Researcher: An exposed helical methionine marks this site on a carrier domain-containing protein from Polynucleobacter, and the binder is a nanobody.

The target is: MLTFDNIISLIQDSLDGLYSASMIESKIQISDNTPLFGGQSNIDSMCFVALITDVEDGLCRSTGKDVFVVLSDIEELYPDSPVLTAGMLANYLVSLGND

The starting nanobody is: QVQLVESGGGLVQAGGSLRLSCAVSGRISSKSVLGWFRQAPGKEREFVATIVWSGGSTLYADSVKGRFTISRDTAKNMVFLQMNSLKIEDTALYYCAVLNRYYDSSSGRSYYKLYWGQGTQVTVSS

Co-folded model of the target and the binder:
């Protein structure tokens, strides 16, 4: 059973790893509203793509299924949002990964 | 040990086109992210475009969308930037970058190593 909190943990683990590799300048403790992409997020595009890849890999390890993030699908769920937050990504992935 | 060599820069008139190439030596993992960045004199380095090595997913800076195309050739270990409709504002030193990524199951951590090329100059004249 894939849960919102499990996905939040995957996102946090990825950010911690990026910080440890000096790819982001500050340690980020995420909340549901933490911006991951767009607006004035603290995460550049290369780090964002790496984060998505980390989360996809983590979901594959825990569920045994290949899970792929499709950004246009998330944009359809949140058409008026200028940013993608951790909560938005987690909500999308719960719906996608619970097969 | 990843090394990056950019080529294809030069002087071009506004409205013209250039294609940059980045030859990557060494192993690139399948989930690595490759990209192009640029820096004009007196300005901070800015993101231009990224591509995921295995799947080919791309992202672009708003300033270059519709004009620039990033691509890669996995057989030749190369990344390209096709730059069309060039503007004077595109003048910069263009860098190729690779963020190699691997997952260590024993530690439960992802590890990253960022590599940069030396850059290739693009100069757009009026």
């Amino acid at each position: 059973m894939l849960t919102f909190d499990n996905i939040i943990s995957l996102i946090q683990d990825s950010l911690d790893g990026l910080y440890s590799a000096s790819m982001i300048e500050s340690k980020i403790q995420i909340s549901d509203n933490t911006p991951l992409f767009g607006g004035q997020s603290n995460i550049d595009s290369m780090c964002f793509v790496a984060l998505i890849t980390d989360v996809e890999d983590g979901l594959c390890r825990s569920t045994g299924k290949d899970v792929f993030v499709v950004l246009s699908d998330i944009e359809e769920l949140y058409p008026d949002s200028p940013v993608l937050t951790a909560g938005m990504l987690a909500n999308y992935l719960v719906s996608l990964g619970n097969d | 040990q990843v090394q990056l060599v950019e080529s294809g820069g030069g002087l071009v008139q506004a409205g013209g086109s250039l294609r940059l190439s980045c030859a990557v030596s060494g192993r690139i993992s399948s989930k690595s992210v490759l990209g192009w960045f640029r820096q004009a004199p007196g300005k901070e380095r800015e993101f231009v475009a990224t591509i995921v090595w295995s799947g080919g997913s791309t992202l672009y800076a708003d300033s270059v969308k519709g004009r620039f195309t990033i691509s890669r050739d996995t057989a030749k270990n190369m990344v390209f930037l096709q730059m069309n409709s060039l503007k004077i504002e595109d003048t910069a030193l263009y860098y190729c970058a690779v963020l190699n990524r691997y997952y260590d199951s024993s530690s439960g951590r992802s590890y990253y190593k960022l590599y940069w090329g030396q850059g290739t100059q693009v100069t757009v004249s009026s």

How do they meet?

Modeller: Every structure and binding effect here is computed, not measured. Numbering each chain sequentially, nanobody Val33, Phe37, Thr50 and Leu99 gather around that methionine, target Met46. Nearby, nanobody Lys31 and Arg101 face an acidic patch, target Asp54 and Asp57.

Researcher: What is the predicted binding consequence of Lys31Tyr in CDR1?

Modeller: Decline. Lys31 lies against target Thr53 and forms a salt bridge with Asp57. Tyrosine gives up that charge, which may be why the variant finds no reliable placement.

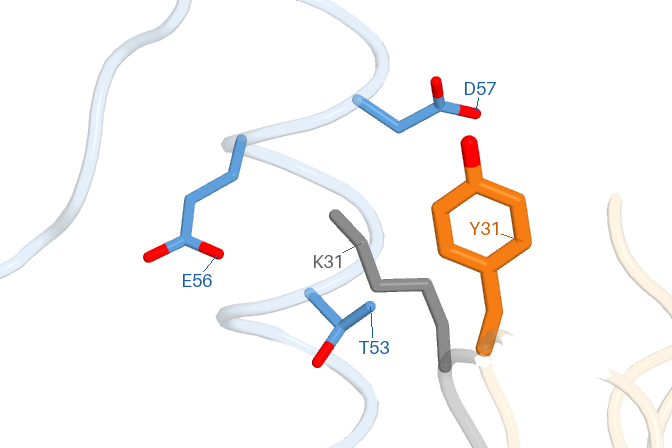
Lys31Tyr near target Thr53, Glu56 and Asp57, with the old side chain gray, the new one orange and target residues blue. Here and below, any dashes link polar atoms that lie close in one sampled model; a bond that most other predictions lack is treated as absent in the text.

Researcher: Can I order Val33Ile/Leu99Ser/Tyr112Phe without worrying about losing binding?

Modeller: No, predicted binding drops. Val33 touches target Met46, Val49 and Ala50, and Leu99 covers Met23 and Met46. Tyr112 rests on target Gly17, Leu18 and Ala21 and hydrogen-bonds to Asp54. Serine could leave the methionines uncovered, but the new pose is uncertain and the swaps cannot be separated.

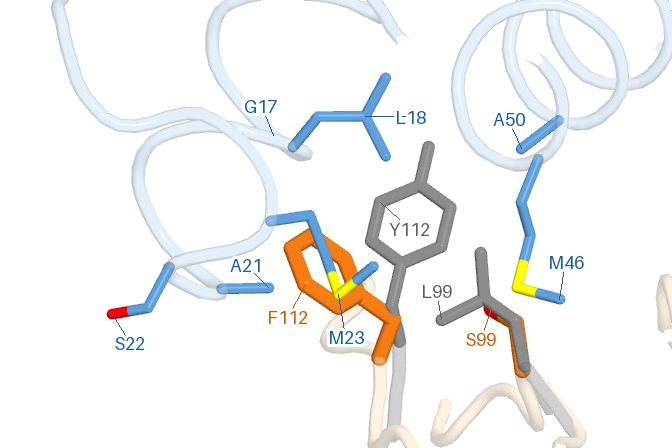
Tyr112Phe and Leu99Ser, overlaid on the parent's pose, near target Leu18, Met23 and Met46.

Researcher: Does Thr50Ile/Arg101Tyr/Tyr112Val sacrifice binding strength?

Modeller: Yes, predicted strength falls, and no dependable pose emerges. Thr50, in CDR2, touches target Met46, while Arg101, in CDR3, pairs with both Asp54 and Asp57. Losing those salt bridges or the ring at 112 could each contribute.

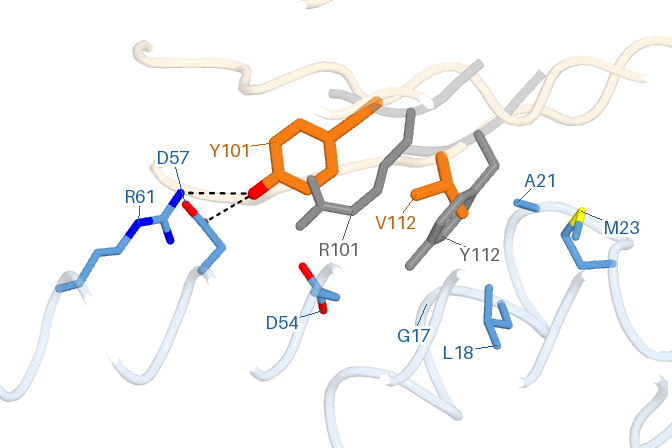
Tyr112Val and Arg101Tyr near target Leu18, Asp54 and Asp57.

Researcher: Would Lys31Tyr/Leu59Phe/Leu114Asp outcompete the parent sequence?

Modeller: No, it is predicted to lose, with its placement unresolved. Leu59 sits against target Phe37 and Val49, and Leu114 against Met23. Aspartate is a poor chemical match for methionine, but Lys31Tyr is already unfavorable alone, so the other swaps remain unjudged.

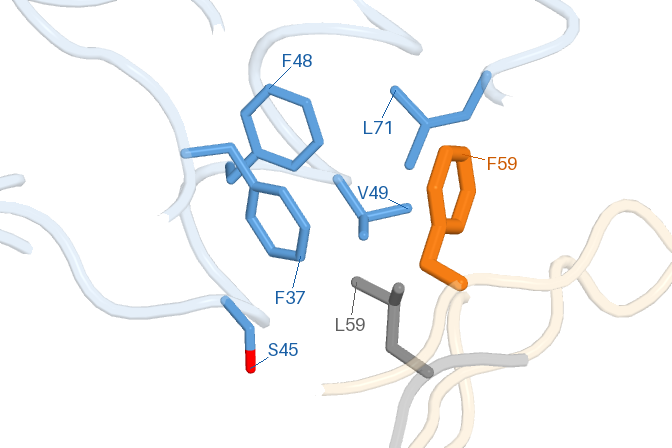
Leu59Phe near target Phe37, Phe48 and Val49.

Researcher: Give me a verdict on the modelled effect of Tyr112Thr.

Modeller: Decline. Threonine keeps a hydroxyl but is probably too short to stand in for this CDR3 ring against target Gly17, Leu18 and Ala21. Its own contacts cannot be established.

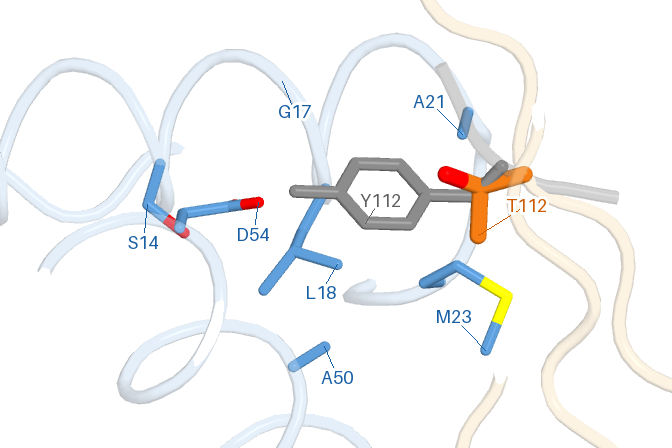
Tyr112Thr near target Gly17, Leu18, Ala21 and Asp54.

Researcher: Is Arg101His safe to order?

Modeller: No, binding is expected to drop. Histidine is shorter and mostly neutral, so it probably cannot replace arginine's salt bridges to target Asp54 and Asp57. The variant has no well-defined docking position.

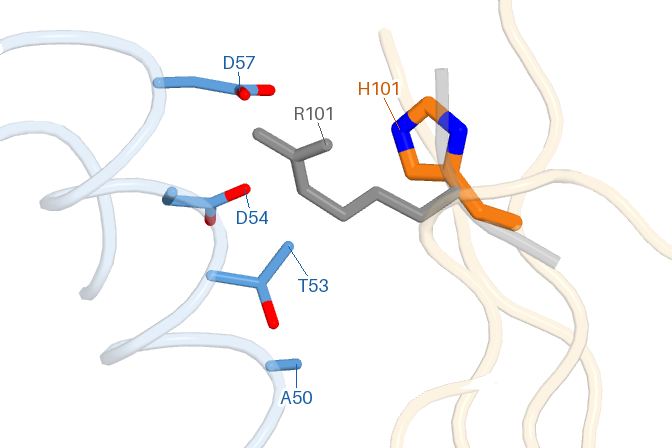
Arg101His near target Thr53, Asp54 and Asp57.

Researcher: Does Gly35Ser, at the end of CDR1, cost binding strength?

Modeller: No, predicted strength improves, and this becomes the parent sequence. Both residues only graze target Met46, but contacts shift elsewhere: nanobody Thr50 reaches Val49, Leu59 reaches Ser45 and Leu114 reaches Met46. Meanwhile Lys31 loses its salt bridge and Val33 leaves Met46. The small added side chain may reseat the nanobody.

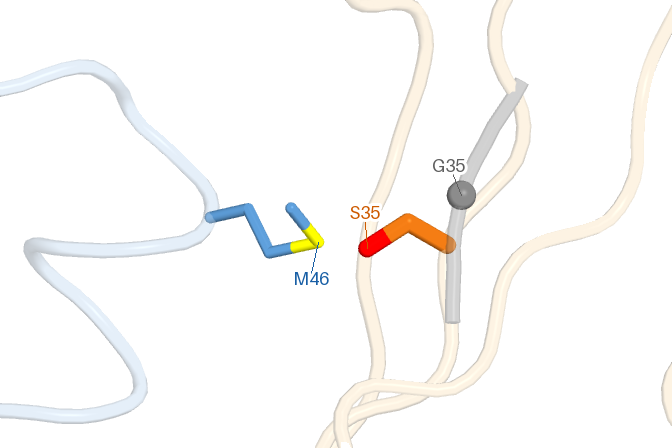
Gly35Ser beside target Met46.

Researcher: Would Tyr112Phe alone outcompete this parent?

Modeller: Plausibly not; the predictions are evenly matched, so the parent stays. Tyrosine here touches target Gly17, Leu18, Ala21 and Ala50, without its earlier hydrogen bond. Phenylalanine keeps Gly17 and Leu18, suggesting that the ring matters more than the hydroxyl.

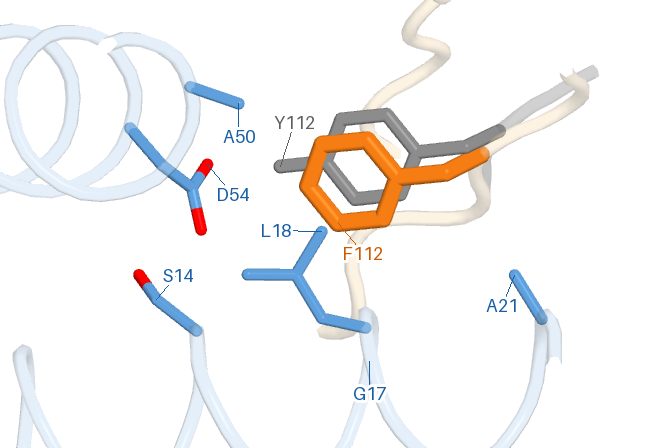
Tyr112Phe near target Gly17, Leu18, Ala21 and Ala50.

Researcher: How would you sum up the prediction for Tyr112Leu?

Modeller: A steep decline, with no trustworthy pose. Leucine is hydrophobic too, so that property seems insufficient. Target Gly17 has no side chain, and a flat ring may lie against the helix there better than a branched one.

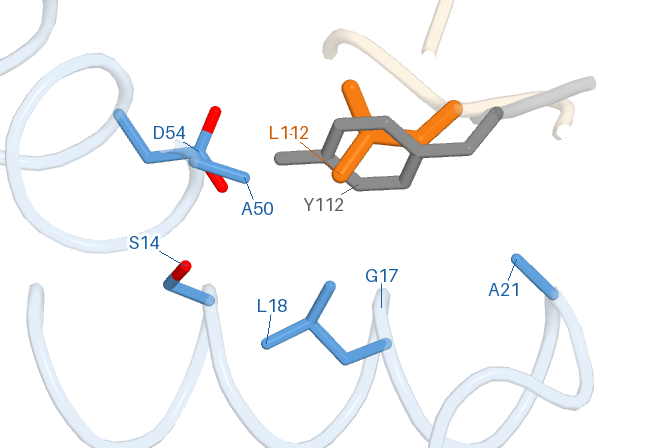
Tyr112Leu near target Gly17, Leu18 and Ala21.

Researcher: Can I order Ser110Glu without risking binding?

Modeller: No, predicted binding drops sharply. Ser110, in CDR3, hydrogen-bonds to target Asp54. Glutamate would replace a small donor with a negative charge beside another. Repulsion is a reasonable inference, though the pose is too uncertain to show it.

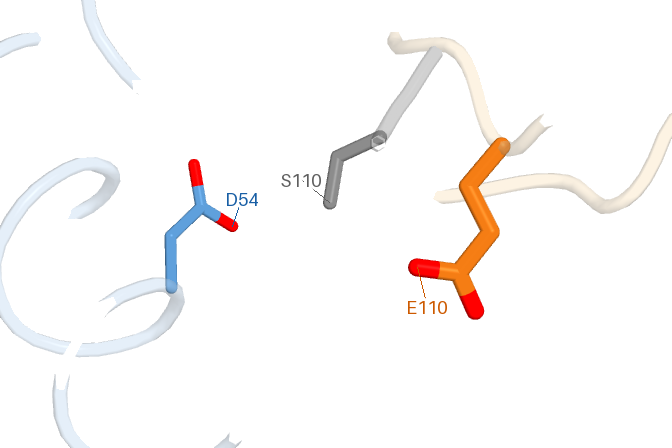
Ser110Glu beside target Asp54.

Researcher: Does Asn100Asp/Tyr112Phe/Lys113Arg sacrifice strength?

Modeller: No, modelled strength improves, and all three swaps enter the parent sequence. Phe112 holds target Gly17 and Leu18 and trades Ala21 and Ala50 for Asp54. Nanobody Ser35 settles against Met46, while Tyr103 loses its hydrogen bond to Arg61. Positions 100 and 113 make no consistent target contact before or after. They might shape CDR3, but no single swap can take the credit.

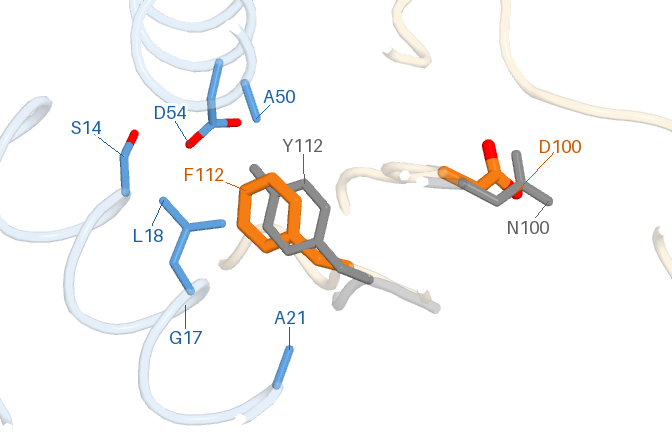
Tyr112Phe and Asn100Asp, with target Gly17, Leu18 and Asp54.

Researcher: Would Tyr103Ile outcompete the parent?

Modeller: No, it is predicted to lose badly. Tyr103, in CDR3, leans on target Arg61, whereas isoleucine only brushes Arg61 and Asp57. Nanobody Arg101 also loses packing against Asp57, and Phe112 against Asp54. An aromatic face suits arginine's flat, charged end and may steady the whole loop.

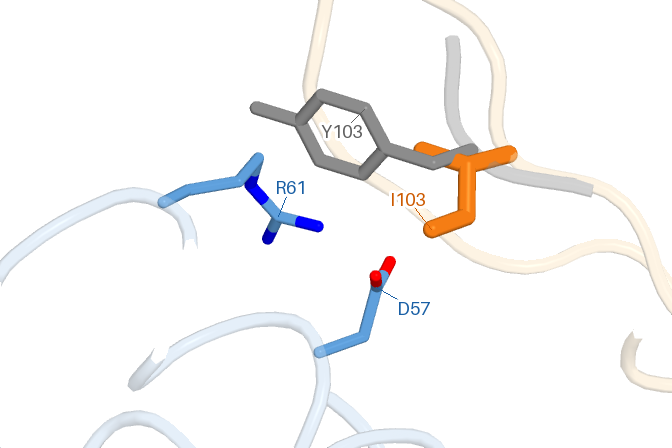
Tyr103Ile near target Asp57 and Arg61.

Researcher: What is predicted for Ser35Glu?

Modeller: Decline. Glutamate keeps the contact with target Met46 and adds hydrogen bonds to its backbone and to Ser45, while nanobody Phe112 slips off Asp54. The cost of burying a charge beside methionine may outweigh the new bonds.

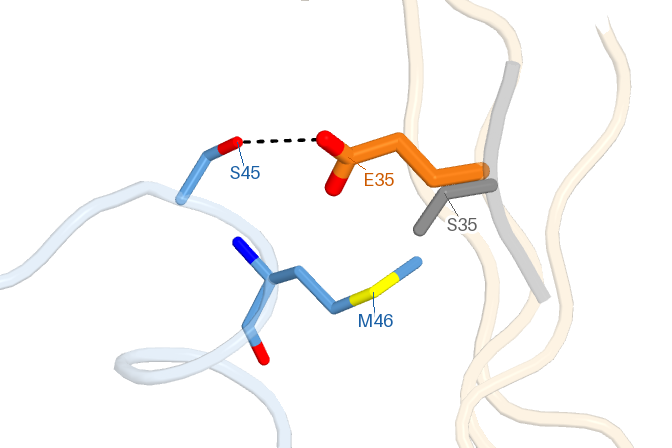
Ser35Glu near target Ser45 and Met46.

Researcher: Could I order Lys31Asp and keep binding?

Modeller: No, expect a large drop. In this parent, Lys31 touches target Thr53 and again pairs with Asp57. Aspartate would put like charges together, which may explain why no convincing pose appears.

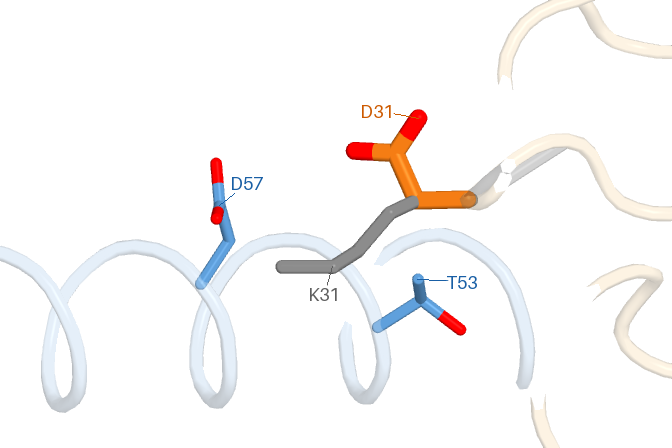
Lys31Asp, overlaid on the parent's pose, near target Thr53 and Asp57.

Researcher: Does Thr50Val give up any strength?

Modeller: No, predicted strength improves, and the swap joins the parent sequence. Both residues touch target Val49, so the contacts alone do not explain the gain. Valine has threonine's shape with a methyl replacing the hydroxyl, which probably suits this nonpolar neighbor.

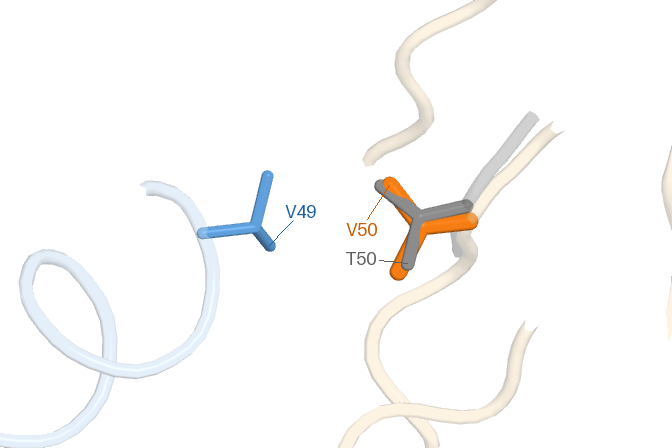
Thr50Val beside target Val49.

Researcher: Would Tyr103Lys/Ser110Ile/Phe112Tyr outcompete the parent?

Modeller: No, it is predicted to fall far behind. Lys103 puts a positive charge beside target Arg61, where the ring used to rest, and Ile110 touches Asp54 without serine's hydrogen bond. Tyr112 gains hydrogen bonds to target Ser14 and Asp54, and nanobody Lys31 gains packing against Asp57. The first two swaps are the likelier liabilities, though this round isolates neither.

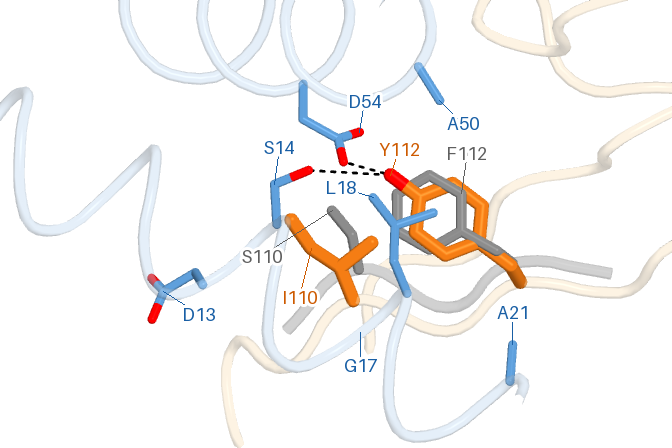
Phe112Tyr and Ser110Ile near target Ser14, Leu18 and Asp54.

Researcher: Which design comes out best overall?

Modeller: The one carrying Gly35Ser/Thr50Val/Asn100Asp/Tyr112Phe/Lys113Arg. It is predicted to bind far better than the start, with moderate confidence in its interface.

Its sequence is: QVQLVESGGGLVQAGGSLRLSCAVSGRISSKSVLSWFRQAPGKEREFVAVIVWSGGSTLYADSVKGRFTISRDTAKNMVFLQMNSLKIEDTALYYCAVLDRYYDSSSGRSYFRLYWGQGTQVTVSS

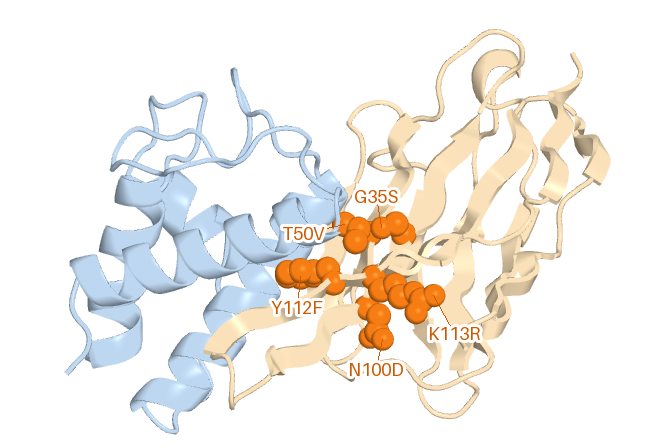
The whole final complex, with the target pale blue, the nanobody pale orange and side chains that differ from the start as orange spheres.

Researcher: So what does this target want from a binder?

Modeller: The predictions favor nonpolar cover for target Met23, Met46 and Val49, supplied by nanobody Val33, Phe37, Val50, Leu59, Leu99 and Leu114, with a small serine at 35. Target Asp54 and Asp57 call for Arg101, with Ser110 as a hydrogen-bond donor to Asp54. Lysine beats both alternatives tried at 31, although it makes no steady contact in the final model. Aromatic rings are favored at 112, against target Gly17 and Leu18, and at 103, against Arg61.

The predictions argue against replacing either ring with a nonaromatic side chain, removing the positive charge at 31 or 101, and placing acids at 31, 35 or 110. Extra hydrogen bonds alone do not ensure better predicted binding.